Designing a minibinder against a cystatin domain-containing protein

The target is a cystatin domain-containing protein from the IRL clade, possibly a single domain of it: MESNDEEKAYAEYRERSRNLSRFDAIEPPPYMCGGISPLHITNEVRRNLTPLCELALDKYNTEQGTNFVFVDILKSTHQGVAGTNYFMTFRAKSPNCPLVTFQAYVWVKLPCYGGQPVVQSCAIKPT

The starting design is a 94-residue minibinder: SGIAKDHRDQLDEAIDAVNRALAEGKPAEETYEHIKAFIAVLQVIFDEVSDEEMQQLVAQLERAVREFGRQHPEMREKAERQFRHFMAFKRAHQ

Modelled complex:
Amino acid sequence: MESNDEEKAYAEYRERSRNLSRFDAIEPPPYMCGGISPLHITNEVRRNLTPLCELALDKYNTEQGTNFVFVDILKSTHQGVAGTNYFMTFRAKSPNCPLVTFQAYVWVKLPCYGGQPVVQSCAIKPT
Amino acid sequence: SGIAKDHRDQLDEAIDAVNRALAEGKPAEETYEHIKAFIAVLQVIFDEVSDEEMQQLVAQLERAVREFGRQHPEMREKAERQFRHFMAFKRAHQ
């Protein structure tokens, strides 16, 4: 892979990504280290991410004095860091309210660090 | 610093992991994964830090890659290539 081709690929990726959030990141160039990429929601992925969404929602409920309950996950992206960052889009419901879409960013640390996943943010998805 | 708190913790963890792995002489593949994690965090925070802070972080990354190559000559080119990929990313996003 030549340097000029890499710079062109990164520039094209940046342009395609210009107005996309980390929750909607597209596949980066294959040689890009540390890019945020789509995570296909299989049954196994859904099972693994649901507890993370619930953890993030519990934090939101505590901070905002709400009582949302997780409904389902819509999409996710992920990134290899010191562990894994998950950028999840999911739906939740409060009594007497319509379904609400949330975006949550959760950091799952390397196993050798121990401890619980870290909820970095959880907020209602902007329109 | 101008980095959001959640990103600061990730950056600190990534830097600490690389420094610890180098100081303790951890296996090449483990240390290399930490270097990639450091690069990943830099890409996440690229637009949130000042040029001056980014220059300091790039210098830290470059020193880590150099020391890694000294400890693990067989993987020197691989790590240096990852640093060049990051620099191409940085140029494309400026």

The site includes a target helix bearing E6, E7, Y10 and R14, loops around C33 and V81, and strands displaying N85, Y105 and W107, with Y113 nearby. Binder helix 1 lies against the strands, helix 2 meets the loops, and helix 4 faces the target helix. All structures and changes in binding described here are computed, not measured.

Each step adds mutations to the parent sequence, the best design so far. Mutated residues always belong to the binder, and their contact partners to the target.

Step 1. What does H7D/A92Y do, given that H7 in helix 1 rests against target Y105 and A92 in helix 4 against Y10?

Result: Predicted binding is reduced, and the mutations are dropped. The variant has no reliable modelled placement, so the cause is unclear. Aspartate may suit an aromatic neighbour poorly, or tyrosine may need more room than alanine leaves.

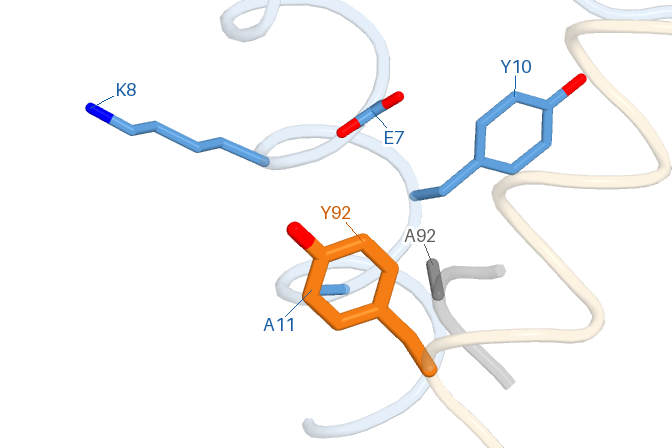
Binder A92Y beside target E7, K8, Y10 and A11, with the old side chain gray, the new one orange and target residues blue. Only one of the repeated predictions is pictured each time, with dashes for its possible hydrogen bonds; some don't hold up in repeat predictions, and the text doesn't count them.

Step 2. In helix 1, E13 lies against target W107 and Y113 and A14 grazes A82, while Q43 in helix 2 hydrogen-bonds to the C33 backbone. How does E13D/A14H/Q43D fare?

Result: The variant is expected to be a much weaker binder, and its position is uncertain. Histidine may crowd the A82 loop, or D43 may be too short to reach the target backbone.

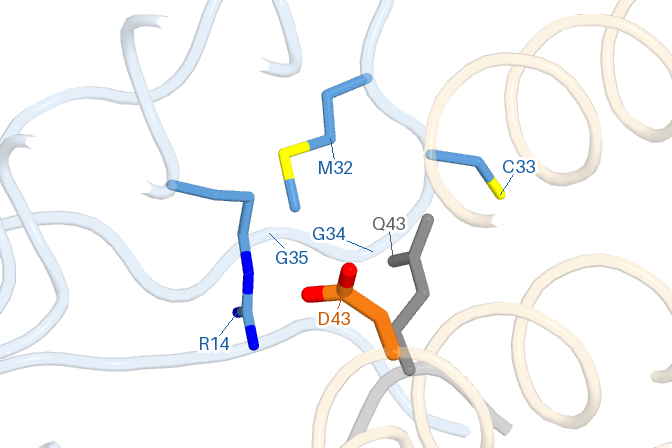
Binder Q43D with target R14, M32, C33, G34 and G35.

Step 3. What about E13D/A37S/I39V? E13 contacts target W107 and Y113, and in helix 2, A37 touches V81 and I39 touches C33.

Result: Predicted binding is greatly improved, and this becomes the parent sequence. S37 hydrogen-bonds to the V81 backbone, V39 keeps C33, and D13 keeps both aromatic partners while adding a backbone hydrogen bond with Y113. Binder D16 and A17 also gain hydrogen bonds with Y113, and D6 with Y105. Shorter side chains and a new hydroxyl may seat the helices better, though no single mutation can be credited.

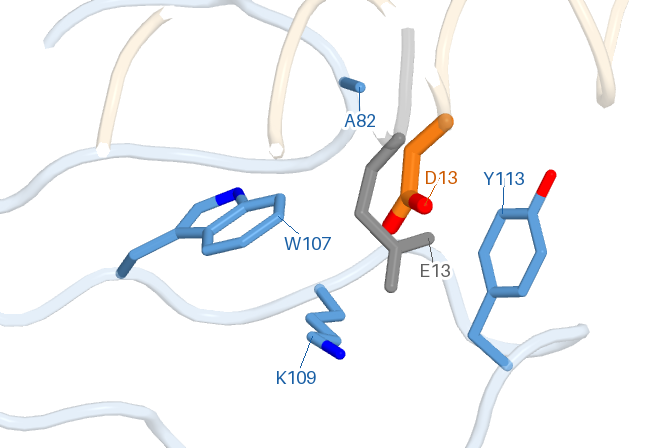
Binder E13D with target A82, W107, K109 and Y113.

Step 4. Q10 in helix 1 hydrogen-bonds to target N85 and Y105 and touches W107. In helix 4, F89 contacts Y10 and M32, and R91 bonds to S3 and forms a salt bridge with E7. What follows from Q10L/F89G/R91K?

Result: These mutations are expected to reduce affinity sharply. L10 touches V81 and W107 but cannot make glutamine's hydrogen bonds, and neither G89 nor K91 holds a steady contact. Losses on both helices probably contribute.

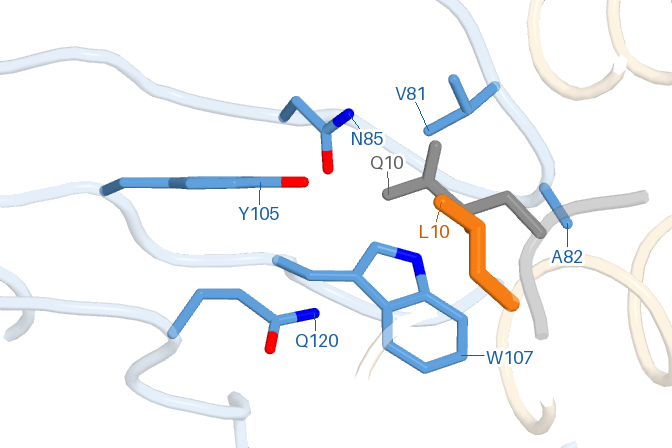
Binder Q10L with target V81, A82, N85, Y105, W107 and Q120.

Step 5. A40 in helix 2 sits against target C33, and H85 in helix 4 hydrogen-bonds to E6 and touches Y31. What is the effect of A40W/H85K?

Result: Predicted binding is greatly reduced, with no dependable arrangement of the complex. Tryptophan may not fit beside the C33 loop, and flexible lysine may be a poor substitute for the histidine ring.

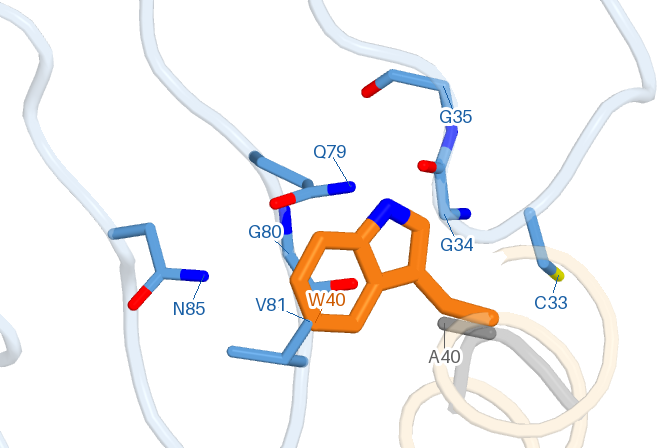
Binder A40W, laid onto the earlier design's pose, with target C33, G34, G35, Q79, G80, V81 and N85.

Step 6. How does R20K/A40L compare, where R20 in helix 1 only brushes target Y113 and A40 contacts C33?

Result: A much weaker binder is expected, and its placement is unresolved. Since R20K conserves charge at a marginal contact, the added bulk at position 40 is the likelier cause.

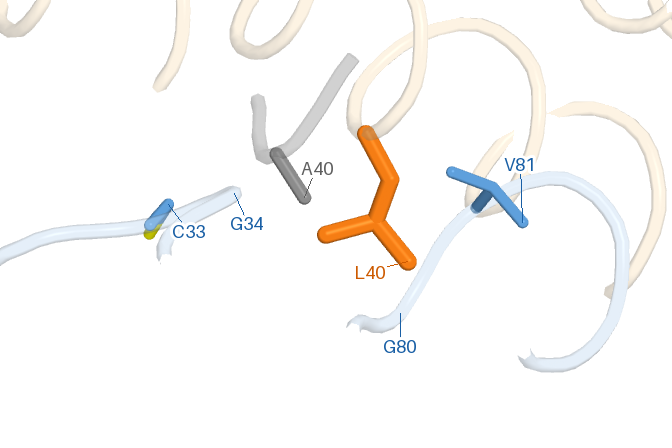
Binder A40L with target C33, G34, G80 and V81.

Step 7. D13 lies against target W107 and Y113, while V44 in helix 2 skims G34, Q79 and V81. What happens with D13E/V44Q?

Result: The pair is expected to reduce affinity greatly. Both side chains grow longer, which could disturb the fit, but there is no trustworthy structure to show it.

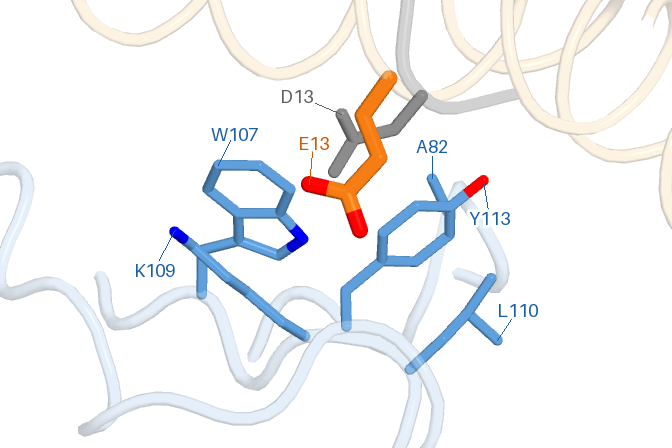
Binder D13E with target A82, W107, K109, L110 and Y113.

Step 8. What does S37Y/V44T do, given that S37 hydrogen-bonds to the target V81 backbone and V44 lightly touches G34, Q79 and V81?

Result: Predicted binding is much reduced, and no clear docking emerges. Tyrosine retains a hydroxyl but holds it far from where serine does, probably forfeiting the bond. T44 may also contribute.

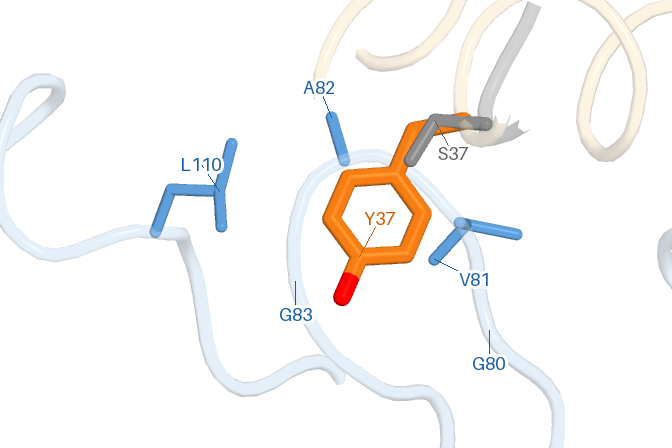
Binder S37Y with target G80, V81, A82, G83 and L110.

Step 9. A4, in a binder loop, has no steady partner, and Q43 now only grazes target Y10, M32, C33 and G34. How does A4S/Q43W fare?

Result: The variant is expected to be a stronger binder and becomes the parent sequence. W43 settles against M32 and C33, and binder D13 gains a salt bridge with K109. S4 makes no steady contact, so the broad ring meeting two sulfur-containing residues is the more plausible source of the gain.

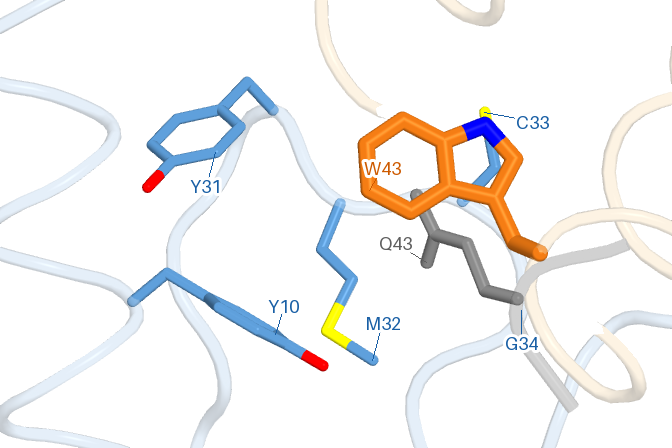
Binder Q43W with target Y10, Y31, M32, C33 and G34.

Step 10. D13 pairs with target K109 and contacts W107 and Y113, while in helix 2, V41 touches V81 and V44 touches G34. What comes of D13L/V41I/V44I?

Result: Predicted binding is sharply reduced. L13 keeps the aromatic contacts without the salt bridge, I41 stays on V81, and I44 reaches Q79 and V81. The binder shifts, however, parting D6 from Y105 and W43 from C33. The new hydrophobic packing seems to cost contacts elsewhere.

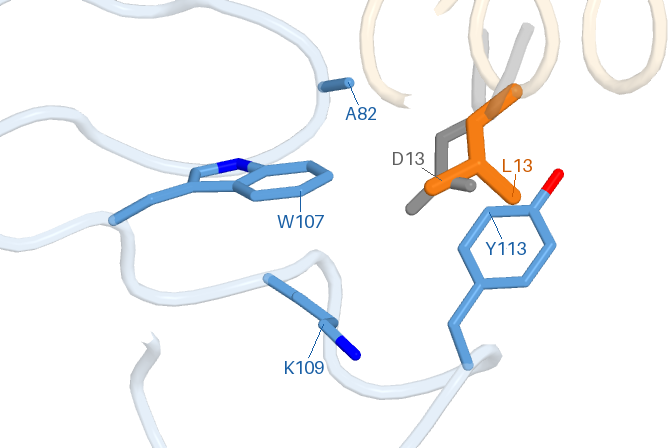
Binder D13L with target A82, W107, K109 and Y113.

Step 11. With W43 against target M32 and C33, and V44 against G34, what does W43M/V44T change?

Result: This is expected to be a far weaker binder. M43 touches M32 and G34, and T44 hydrogen-bonds to Q79 and makes a backbone bond with R22. The binder slides, and D6 and Q10 lose their hydrogen bonds to Y105, a loss the new bonds apparently do not repay.

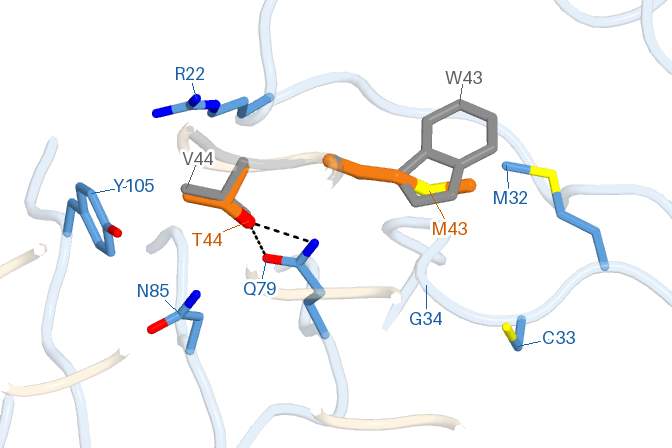
Binder W43M/V44T, with the old binder laid onto the new pose, beside target R22, M32, C33, G34, Q79, N85 and Y105.

Step 12. What about D13E/A40G, where D13 engages target W107, K109 and Y113 and A40 rests on C33?

Result: Affinity is expected to fall steeply. The binder adopts a different pose, with E13 forming a salt bridge to R22 and G40 scarcely reaching the C33 loop. Glycine removes a packing methyl group and may loosen the helix, though E13 could matter as much.

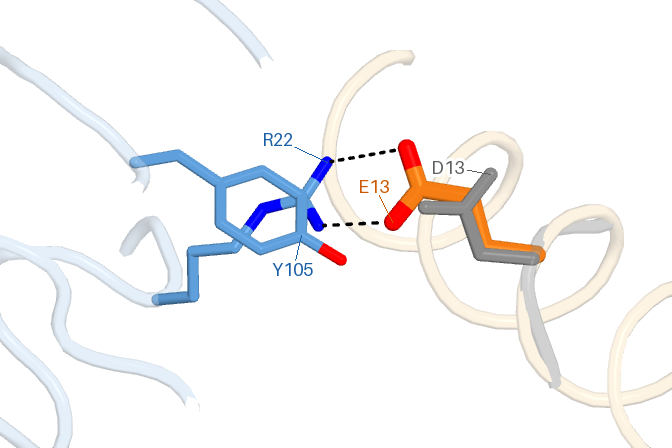
Binder D13E, with the old binder laid onto the new pose, beside target R22 and Y105.

Step 13. A17 in helix 1 brushes target L110, C112 and Y113, and S37 bonds to the V81 backbone. How does A17M/S37M turn out?

Result: Predicted binding is greatly reduced, and the complex cannot be modelled with confidence. Methionine lacks serine's hydroxyl, and two long side chains may hold the helices away from the target.

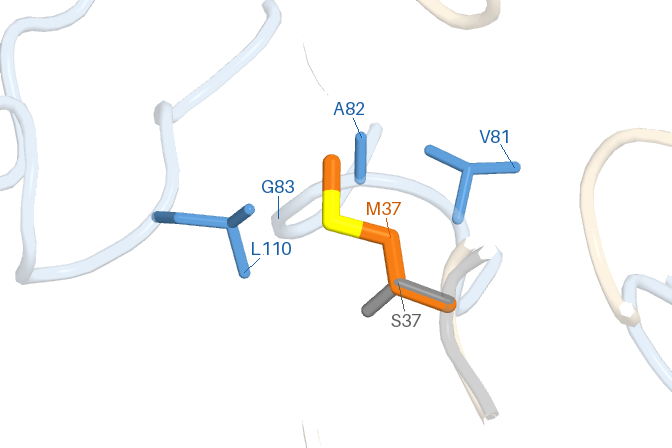
Binder S37M, laid onto the earlier design's pose, with target V81, A82, G83 and L110.

Step 14. In helix 1, D9 touches target W107 and D16 hydrogen-bonds to Y113, while Q82 in helix 4 just reaches C33. What does D9N/D16N/Q82N do?

Result: These mutations are expected to reduce affinity greatly, leaving the placement uncertain. Asparagine is close to aspartate in size, so the lost charges may matter, perhaps because a carboxylate better accepts a hydrogen bond from tyrosine.

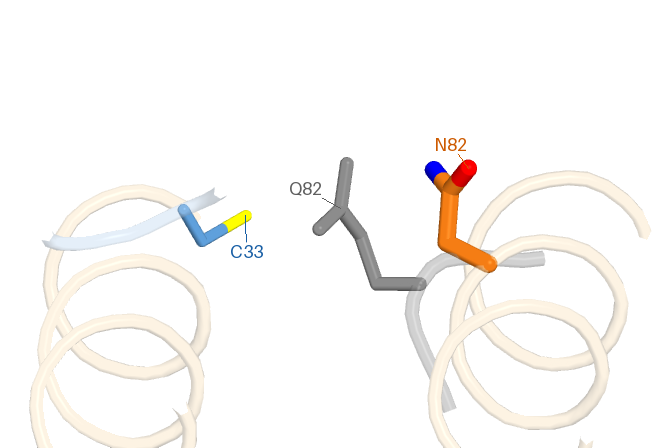
Binder Q82N, laid onto the earlier design's pose, with target C33.

Step 15. D12 in helix 1 has no steady partner, H34 in helix 2 touches target L110, and W43 lies on M32 and C33. What follows from D12L/H34L/W43E?

Result: The combination is expected to enhance affinity and becomes the parent sequence. E43 keeps both packing partners and hydrogen-bonds to the backbone of C33 and G34. L34 contacts L110, L12 has no steady partner, and binder D13 loses its salt bridge. Glutamate plausibly suits the loop by offering a carbon stem for packing and a carboxylate for backbone NH groups, although the leucines may also help.

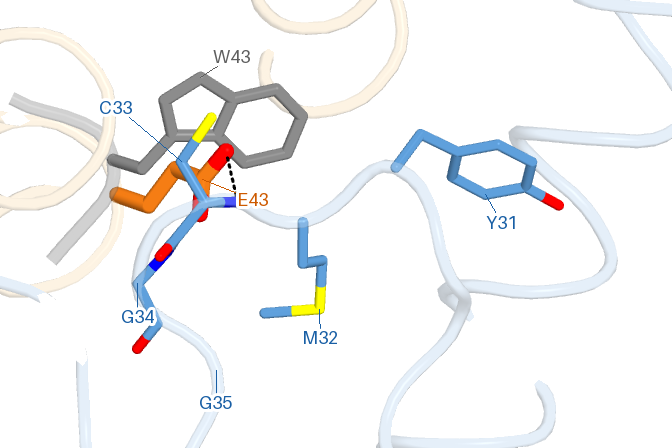
Binder W43E with target Y31, M32, C33, G34 and G35.

Step 16. How does K36G/V44L fare, when K36 in helix 2 leans on target C33 and V44 only skims G34, Q79 and V81?

Result: Predicted binding is much reduced. G36 hardly reaches the loop, L44 engages R22, and the binder shifts, separating D6 from Y105 and Q10 from V81. Removing one side chain and enlarging another may tilt helix 2.

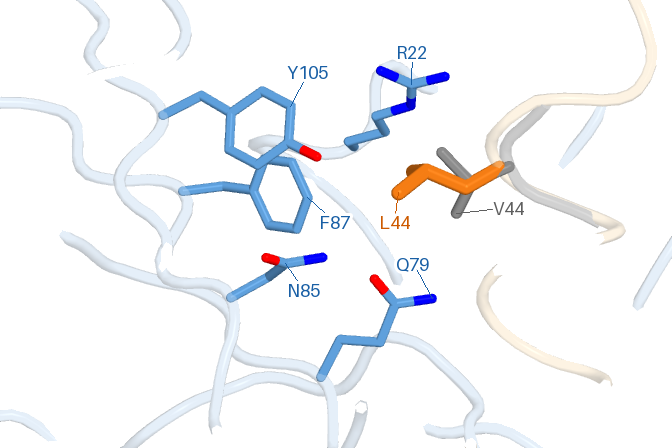
Binder V44L, with the old binder laid onto the new pose, beside target R22, Q79, N85, F87 and Y105.

Step 17. D16 and A17 both hydrogen-bond with target Y113, and E43 bonds to the C33 and G34 backbone. What is the effect of D16I/A17L/E43I?

Result: The variant is expected to be a much weaker binder. L17 contacts L110 and Y113, I16 only grazes Y113, and I43 retains just C33. All three positions lose their hydrogen bonds, suggesting that nonpolar packing does not replace them here.

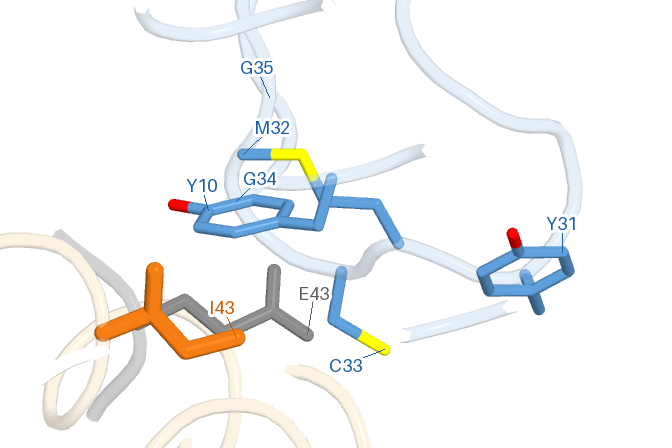
Binder E43I with target Y10, Y31, M32, C33, G34 and G35.

Step 18. V41 rests against target V81, and binder R81 in helix 4 brushes E2. What happens with V41L/R81G?

Result: Predicted binding is essentially unchanged, and the parent sequence stays. L41 keeps the V81 contact, while binder G81 has no steady partner. Leucine appears to do valine's job, and the arginine probably contributes little.

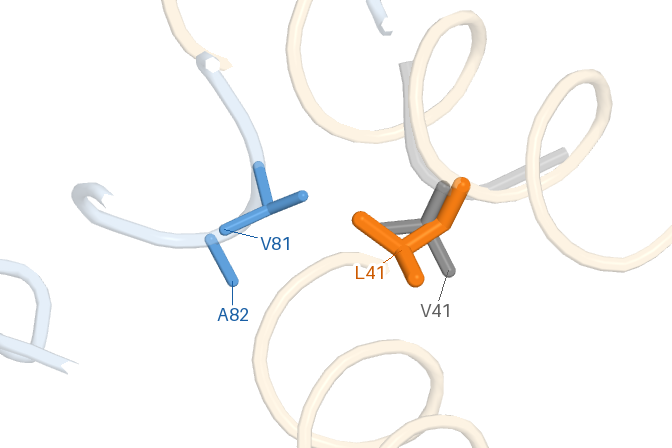
Binder V41L with target V81 and A82.

Step 19. What does D13E/S37A/E43Q do? D13 contacts target W107 and Y113, S37 bonds to the V81 backbone, and E43 lies against M32 and C33 while bonding to the C33 and G34 backbone.

Result: It is expected to reduce affinity greatly. E13 adds contacts with A82 and K109 but loses the backbone bond with Y113, A37 only skims V81 and A82, and Q43 keeps just the G34 bond. The lost hydrogen bonds probably outweigh the extra packing.

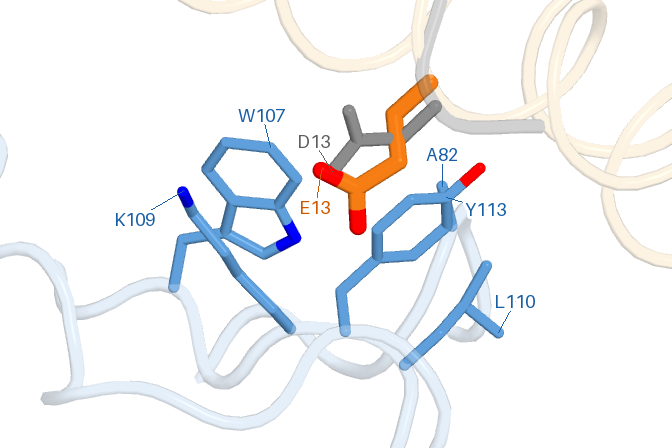
Binder D13E with target A82, W107, K109, L110 and Y113.

The best design comes from step 15 and carries A4S/D12L/E13D/H34L/A37S/I39V/Q43E. It is expected to be a much stronger binder than the starting design, and its interface is predicted with confidence.

Its sequence is: SGISKDHRDQLLDAIDAVNRALAEGKPAEETYELIKSFVAVLEVIFDEVSDEEMQQLVAQLERAVREFGRQHPEMREKAERQFRHFMAFKRAHQ

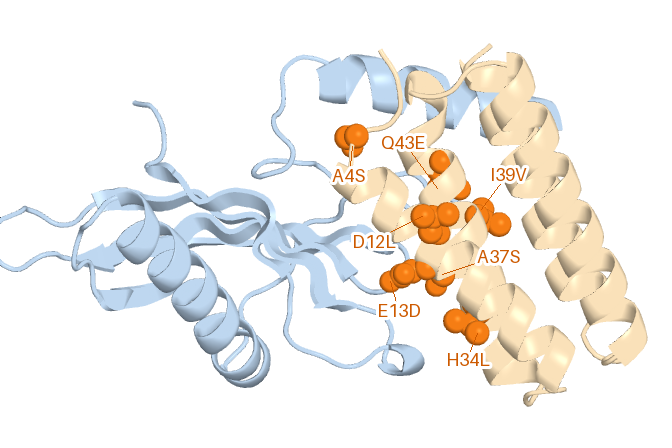
The whole final complex, with the target pale blue, the binder pale orange and side chains that differ from the start as orange spheres.

On binder helix 1, the predictions favor polar side chains against the target's aromatic residues: D6 and Q10 bonding to Y105, D9 and D13 against W107, and D16 bonding to Y113 beside a small A17. Aspartate appears preferable to glutamate or leucine at position 13. On helix 4, they favor keeping H85 and R91 opposite target E6 and E7, and F89 and A92 against Y10.

On helix 2, they favor a small hydroxyl at position 37 for the target V81 backbone, valine or leucine at 41 for its side chain, and L34 against L110. Binder K36, V39 and A40 gather around target C33. Position 43 accommodates tryptophan, but the best design uses glutamate, which both packs and bonds to the loop backbone.

The predictions argue against bulk at 37 or 40, glycine at contact positions, and replacing V44, since every such variant is expected to bind much more weakly. Because the mutations come in groups, these preferences remain inferences. Together they point to a close fit of mostly modest side chains that preserves hydrogen bonds to the target's loop backbones and tyrosines.